# Designing an antibody Fv against a bacterial primase/polymerase

The target was a bacterial protein containing a bifunctional DNA primase/polymerase N-terminal domain, and the sequence used may cover just one domain. The site combined hydrophobic strand and loop residues with polar loops and a few acidic side chains.

Target sequence: MKSFLLNRNNKPIVLWGLIPQGTFFEGKIPEDYRLAVAPSSNMIVIDVDVKDNKNGFNHIPEPLLIELNNTFNYQTKSGGRHYWLVYTGDKTLLNRATKYGIDLRIGHKGNNCGGYVKYYHDKDIRECIHLINDSSSQLNKWIETLFT

Starting Fv: VH: DVQLQESGPSLVKPSQTLSLTCSVTGDTDNLLYYSWIRKFPGNRLEYMGYVFFFGLRFYNPSLKSRISITRDTSKNQYYLDLNSVTTEDTATYYCANNQNGYWGQGTLVTVSA VL: DIVLTQSPATLSVTPGNSVSLSCRASQSVGRKLHWYQQKSHESPRLLIKYISRSASGIPSRFSGSGSGTDFTLSINSVETEDFGMYFCQQFYQALQTFGGGTKLEIK

The predicted pose of the binder on its target:
């Protein structure tokens, strides 16, 4: 896992793919800048968006959404959610967006630097009581359908 | 692999602060939280709290404001401070990432006059 | 607090026979239940994750089942190395809790 800053245009201020794992931004976050966090190598973030006529929640089967709500998660500024998981499947996943408002961010693995999410460094995240869980076999099948 | 090791005093007097260190070695990239768990005489396990990667902390309410769990990421060390101990705090103390099954060997701490 | 009640407190078994250990939660814990083994003077050993998933390196004679509030650890054909304490643990809430344990002993 690593962290770095995004500027006011949501662009990394450094070549973040070159930052070693375990490197974290420390200090004050400048006004209108944001912290970005790239997952650890065995972790993924499912980014569900509810913006621009997209509602990613409409594309998640209810049993899987129940599982997602029981891992580390928080609301995004636009009303979507980030769901953090340890991926326990054996497929090579793609770090990509979908047209359904569900995006996947993967950890750095081999030659693939993966992705990152905006991390909201405020009090709203303190309300999540869940640590990061392993993904179930059913959740893995759904993830693999969308991101392989 | 990952190894956790507790260190600190084995004997503490009542009203003092119990301070323990957890030293972690190995591939820790996928270990984002560390817990303190204690086992009382009679085999009762109690979850004391954790420190999570994003600076999030959780403390067992039964320990009120007596507990502090902190970290030094540069040393890969995690610390337990338990203030104002009594003989009821006599236990074996473990540091753990228990969700992934990583536990230290445990350290027995006796609180007595 | 979520209370986990394990029964029986002690279970005597002849090696080769099968046993089931019960864990009951005071409220639903979803999937967030683990099983541990702890032998004398050893650290807890993770056996079963998320009700029914074997941890790495755990013999196939150990299996878990259940849902919601009622959970079972099964040991098929108990071996002599299986004697010791068994604990269930929930992590549905931030305050994780453990059962009181079941002692598995030779009959």

All structures and binding outcomes here came from a model, and none was measured. HC and LC mark the binder's heavy and light chains, numbered sequentially along each chain rather than by an antibody scheme. Each variant was made from, and compared with, the parent sequence, meaning the best design up to that point.

## CDR-H2 and the light chain's salt bridges

The first variant, HC F52L/F53M with LC R31M, was computed to be strongly unfavorable. In CDR-H2, HC F52 had rested against target F72, L131 and I132, and HC F53 against target M1 and F24. LC R31, in CDR-L1, had formed a salt bridge with target E67. The variant gave up two aromatic rings and a charge together and could not be placed reliably on the target, so no one mutation could be blamed.

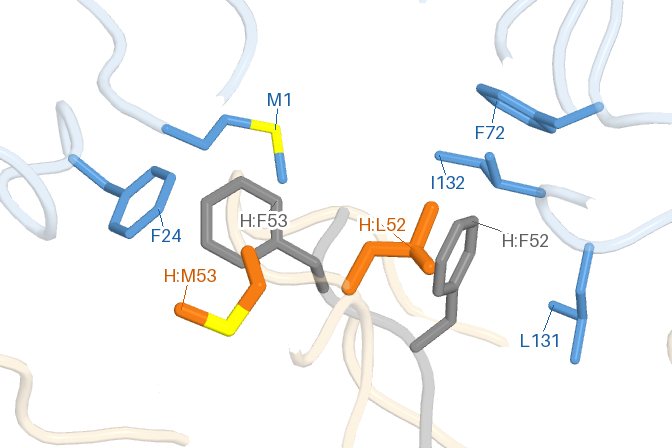
HC F52L/F53M near target M1, F24, F72, L131 and I132, with old side chains in gray, new ones in orange and target residues in blue. Each close-up shows one of several predicted models, with close polar atoms joined by dashes; only those that persist from model to model count as bonds in the text.

LC K49H, a single framework mutation, was also computed to be highly unfavorable. The lysine had made a salt bridge with target D134, and with histidine there the model found no dependable binding mode. Histidine is shorter and mostly uncharged at neutral pH, so it probably could not replace that ion pair.

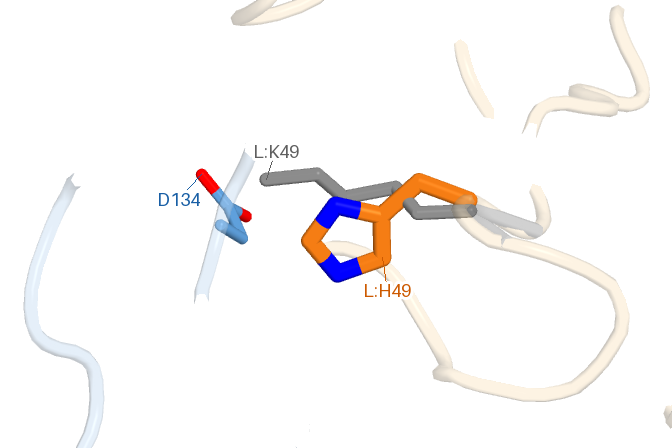
LC K49H beside target D134, with the variant laid onto the parent's pose.

HC L56S came out as roughly neutral, and the parent sequence was kept. The CDR-H2 leucine had lain against target F72 and R126, whereas serine made no lasting contact. Elsewhere, HC L32 picked up target I132. The packing at HC position 56 seemed to contribute little.

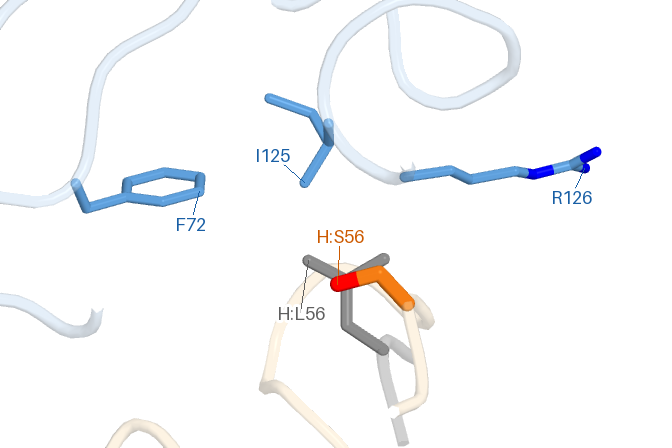
HC L56S with target F72, I125 and R126.

Combining HC L32I with LC R31H/Y50S was computed to be very unfavorable. HC L32, in CDR-H1, had touched target M1 and M43, and LC R31 had paired with target E67. LC Y50, in CDR-L2, had leaned on target D134 and hydrogen bonded to its backbone. No trustworthy complex emerged. Weaker contact with both acidic residues was a plausible cause, though the change in branching at HC position 32 could also have mattered.

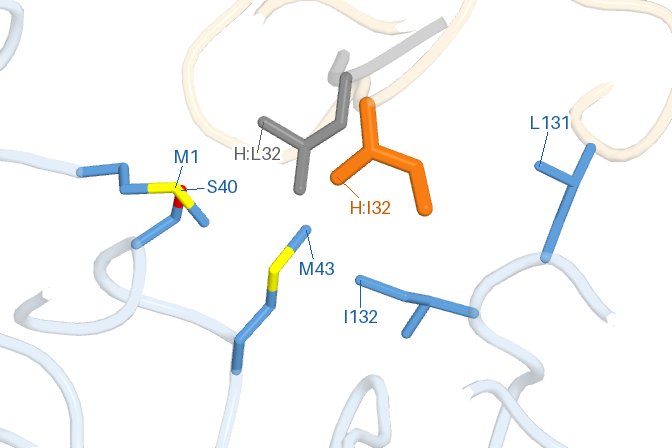
HC L32I laid onto the parent's pose, near target M1, S40, M43, L131 and I132.

For HC L56Y with LC Y50N, the computed effect was strongly unfavorable. A bulky ring replaced the leucine beside target F72 and R126, a small amide replaced the ring on target D134, and the Fv's placement became uncertain. This variant and the previous one both removed LC Y50, which suggested that the tyrosine mattered without isolating it.

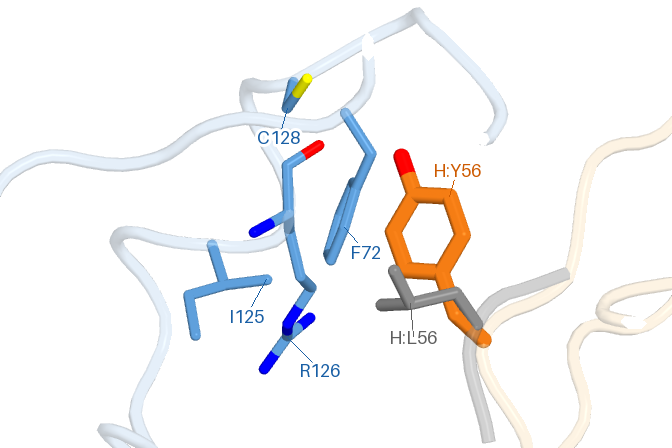
HC L56Y overlaid on the parent's pose, with target F72, I125, R126 and C128.

## CDR-H1 and the contacts around target L131

HC N30S with LC R53F was computed to be markedly unfavorable. HC N30, in CDR-H1, had sat against target N42. LC R53, in CDR-L2, had supplied another salt bridge to target D134 and a hydrogen bond to the backbone of target S135. Phenylalanine's side chain can make neither, which may explain the result, but there was no reliable structure to check.

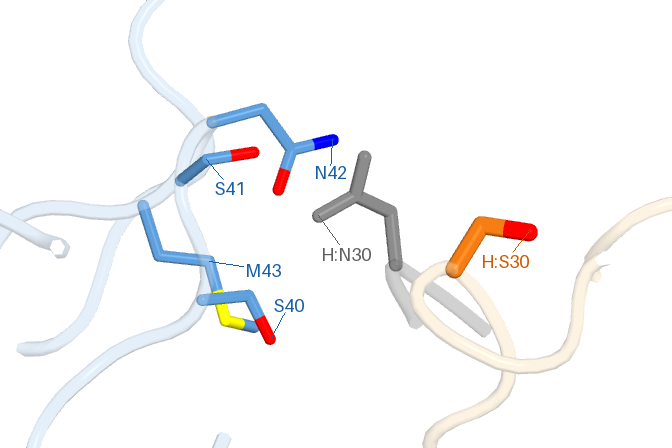
HC N30S beside target S40, S41, N42 and M43.

A large unfavorable change was computed for HC N30I/Y50L. Isoleucine did not keep the contact with target N42, and the CDR-H2 leucine only grazed target L131, where tyrosine had packed. Some new packing appeared elsewhere, but HC F52 lost target I132, LC R31 its salt bridge to target E67, and LC K32 its hydrogen bond to target H130. Such scattered changes suggested that the whole Fv had shifted.

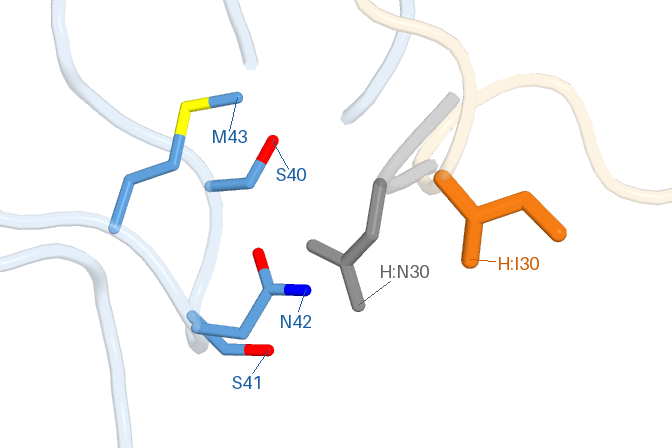
HC N30I and the target stretch from S40 to M43.

HC L56I/Q99S with LC Y92T was computed to be about neutral and was not carried forward. HC I56 kept target F72 but not R126. In CDR-H3, serine lost the hydrogen bond that HC Q99 had made to the backbone of target I132. In CDR-L3, tyrosine and threonine both merely brushed the target around H130. HC D29 gained target Q21 and HC L32 gained target I132, so the losses were presumably either minor or offset.

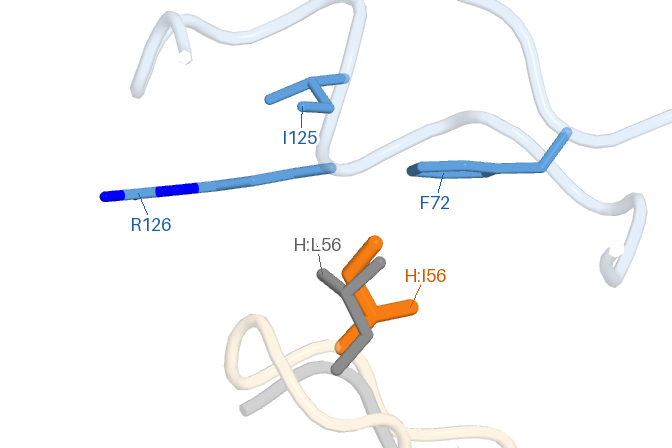
HC L56I with target F72, I125 and R126.

## CDR-L3 and the heavy chain loops

LC A94R was computed to be favorable and entered the parent sequence. The CDR-L3 alanine had hardly reached target I129, while arginine lay against it, and HC L32 also gained target I132. Arginine has a long aliphatic stem beneath its charged tip, and since no salt bridge appeared, that extra reach was the likely benefit.

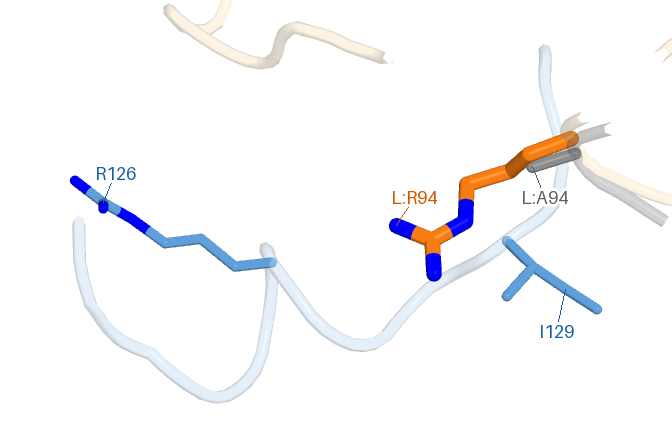
LC A94R near target R126 and I129.

HC L32V with LC Y92L was computed to be favorable too, and both mutations were kept. HC L32 had contacted target M1, M43 and I132, but valine retained only M43. LC L92, like the tyrosine before it, just skimmed target I129 and H130. The gains lay elsewhere: HC Y33 met target I132, HC F53 met target V37, and LC Q96 met target L131. Smaller side chains may have let their neighbors settle closer, though neither mutation was tested alone.

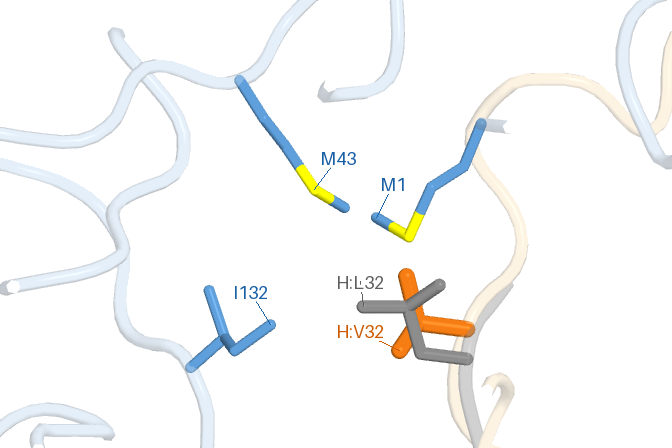
HC L32V with target M1, M43 and I132.

On this new background, HC L56I made no appreciable computed difference and was not retained. The leucine by then only grazed target Y119, whereas isoleucine reached target F72. HC F52 gained target L131, but HC Y33 lost its packing and hydrogen bond with target I132, and HC F53 lost target F24. The changes appeared to cancel.

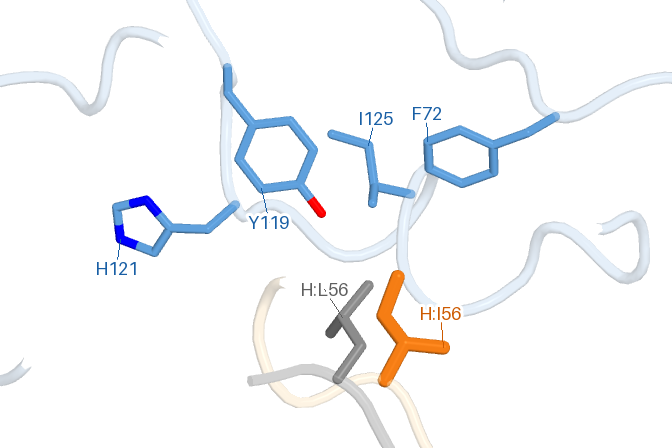
HC L56I among target F72, Y119, H121 and I125.

HC N30Q was likewise computed to be neutral, leaving the parent sequence unchanged. In the parent's model, the asparagine now hydrogen bonded to target S41 and to the backbone of S41 and N42. The longer glutamine lost those bonds but still rested on target N42, while LC F91 gained target L131. Surface hydrogen bonds compete with water, which may be why these seemed dispensable.

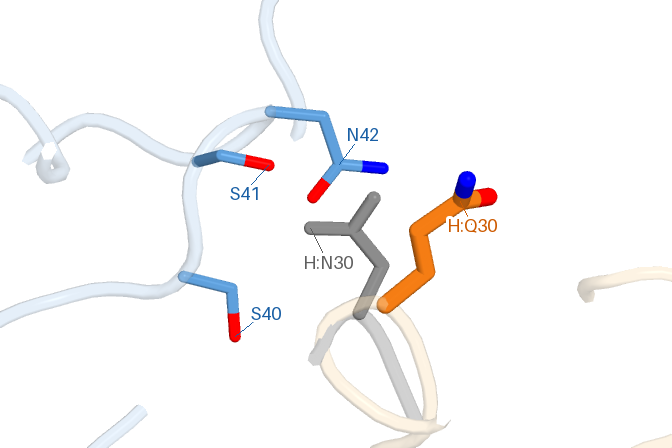
HC N30Q beside target S40, S41 and N42.

Pairing HC Q99I with LC R94I was computed to be strongly unfavorable. HC position 99 contacted target L131 with either side chain. LC I94 kept the main-chain hydrogen bond to target I129 but lost the arginine's packing there, and HC L56 gained target I125. The loss at target I129 fitted the earlier benefit of LC A94R, although the HC mutation could have shared the blame.

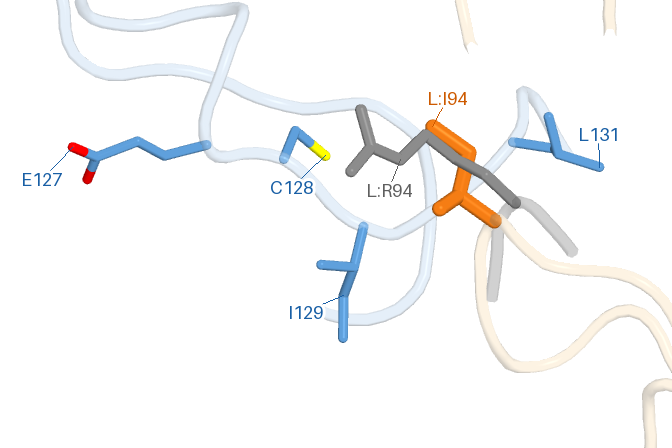
LC R94I with target E127, C128, I129 and L131.

## The patch around target Y119 and the loop around I132

HC Y34W/F54L with LC K32N was computed to be favorable, and all three mutations joined the parent sequence. HC F54, in CDR-H2, had by then touched only target Y119, whereas leucine nestled among target F24, L35, V37 and Y119, perhaps fitting better than a flat ring. In CDR-L1, LC K32N exchanged contacts with target N70 and H130 for a hydrogen bond to target N133.

Nearby, LC R31 regained its salt bridge to target E67, which had lapsed in the parent, and bonded to the backbone of target D134. LC L92 reached target N70, while HC D29 lost a main-chain bond to target M1. HC position 34, in CDR-H1, had no stable target contact before or after, so any effect of the tryptophan went unexplained. Credit could not be divided among the three.

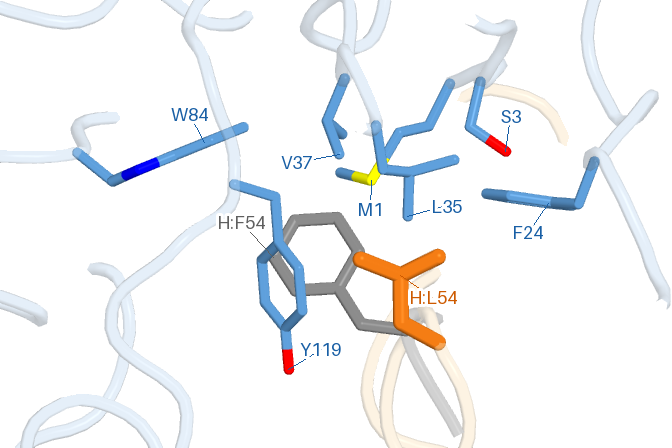
HC F54L among target F24, L35, V37, W84 and Y119.

The computed outcome for HC Y33I with LC Y50I was highly unfavorable. HC Y33, in CDR-H1, had covered target L131 and I132 and hydrogen bonded to the I132 backbone, much as LC Y50 did at target D134. Neither isoleucine held a steady contact, and HC D29 lost some of its hold on target S40 and S41. Tyrosine offers a broad ring tipped with a hydroxyl, and a shorter, purely hydrophobic residue apparently fell short at one or both positions.

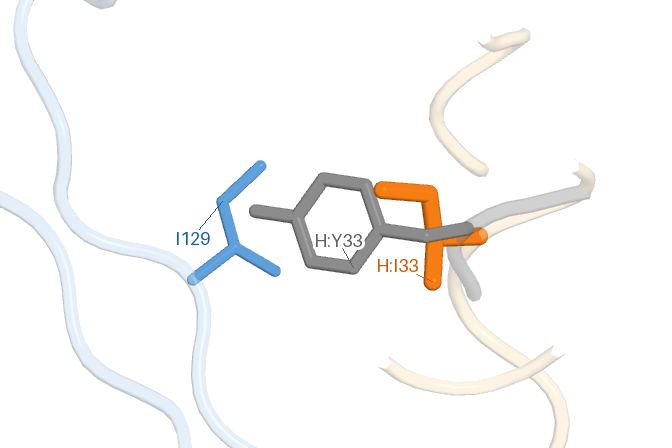
HC Y33I near target I129, with the parent laid onto the variant's pose.

HC L54E with LC Q96I was computed to be essentially neutral and was not adopted. Glutamate gave up target F24, L35 and V37 but stayed against target Y119 and hydrogen bonded to it. LC I96, in CDR-L3, touched target L131 as glutamine had. HC D29 moved from target Q21 toward H108, and HC N30 bonded to target S40. New polar contacts may have made up for the lost hydrophobic ones.

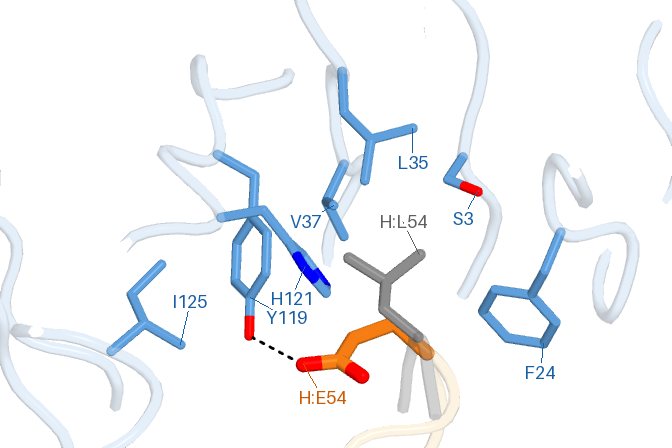
HC L54E with target F24, L35, V37, Y119 and H121.

HC Y33D with LC R53N/L92F was computed to be very unfavorable. Aspartate lost all of the tyrosine's contacts with target L131 and I132, and asparagine lost the salt bridge to target D134. LC F92 kept its backbone hydrogen bond to target H130 and leaned on that residue instead of target N70. HC D29 also shed hydrogen bonds to target S40 and S41. The missing tyrosine and arginine were the likeliest causes, since each had been removed in an earlier unfavorable variant.

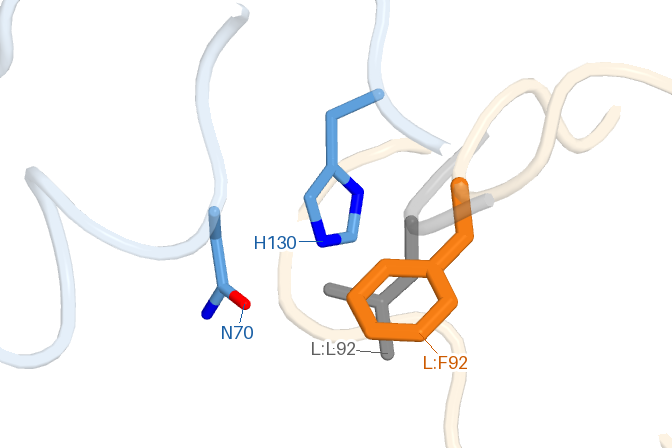
LC L92F beside target N70 and H130.

## The whole interface

The best design carried HC L32V/Y34W/F54L and LC K32N/Y92L/A94R, and its binding was computed to be far more favorable than that of the starting Fv.

Final Fv: VH: DVQLQESGPSLVKPSQTLSLTCSVTGDTDNLVYWSWIRKFPGNRLEYMGYVFFLGLRFYNPSLKSRISITRDTSKNQYYLDLNSVTTEDTATYYCANNQNGYWGQGTLVTVSA VL: DIVLTQSPATLSVTPGNSVSLSCRASQSVGRNLHWYQQKSHESPRLLIKYISRSASGIPSRFSGSGSGTDFTLSINSVETEDFGMYFCQQFLQRLQTFGGGTKLEIK

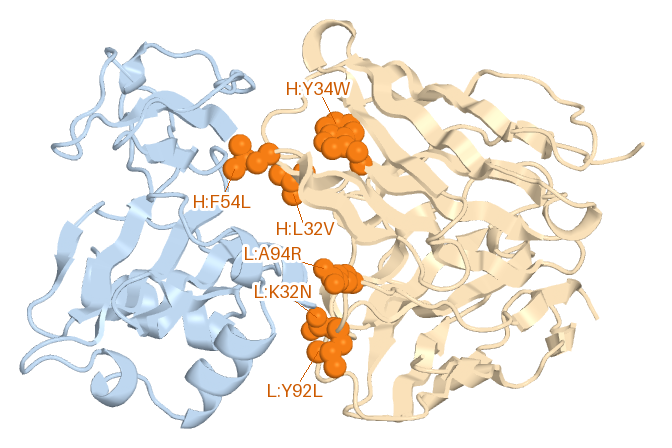
The final complex, with the target in pale blue, the binder in pale orange and side chains that differ from the start as orange spheres.

The predictions favored long, positively charged side chains facing the target's acidic residues: LC K49 and R53 at target D134, and LC R31 at target E67. They also favored the reach of LC R94 along target I129. Only LC positions 49 and 94 had single mutations to support this. Evidence from combined mutations pointed to keeping tyrosines at HC 33, HC 50 and LC 50 against the target loop from L131 to D134, and phenylalanines at HC 52 and 53 around target F72.

Moderate aliphatic side chains suited HC 32 at target M43, HC 54 near target Y119, and LC 92 at target N70, although glutamate at HC 54 was tolerated in one combination. Polar HC D29 and N30 lined the target loop from S40 to N42, and LC N32 met target N133. There was some latitude at HC 30, which accepted glutamine, and at HC 56, which accepted serine or isoleucine. What the predictions argued against was removing the positive charges around target D134 or trading the interface's well-packed tyrosines for smaller residues.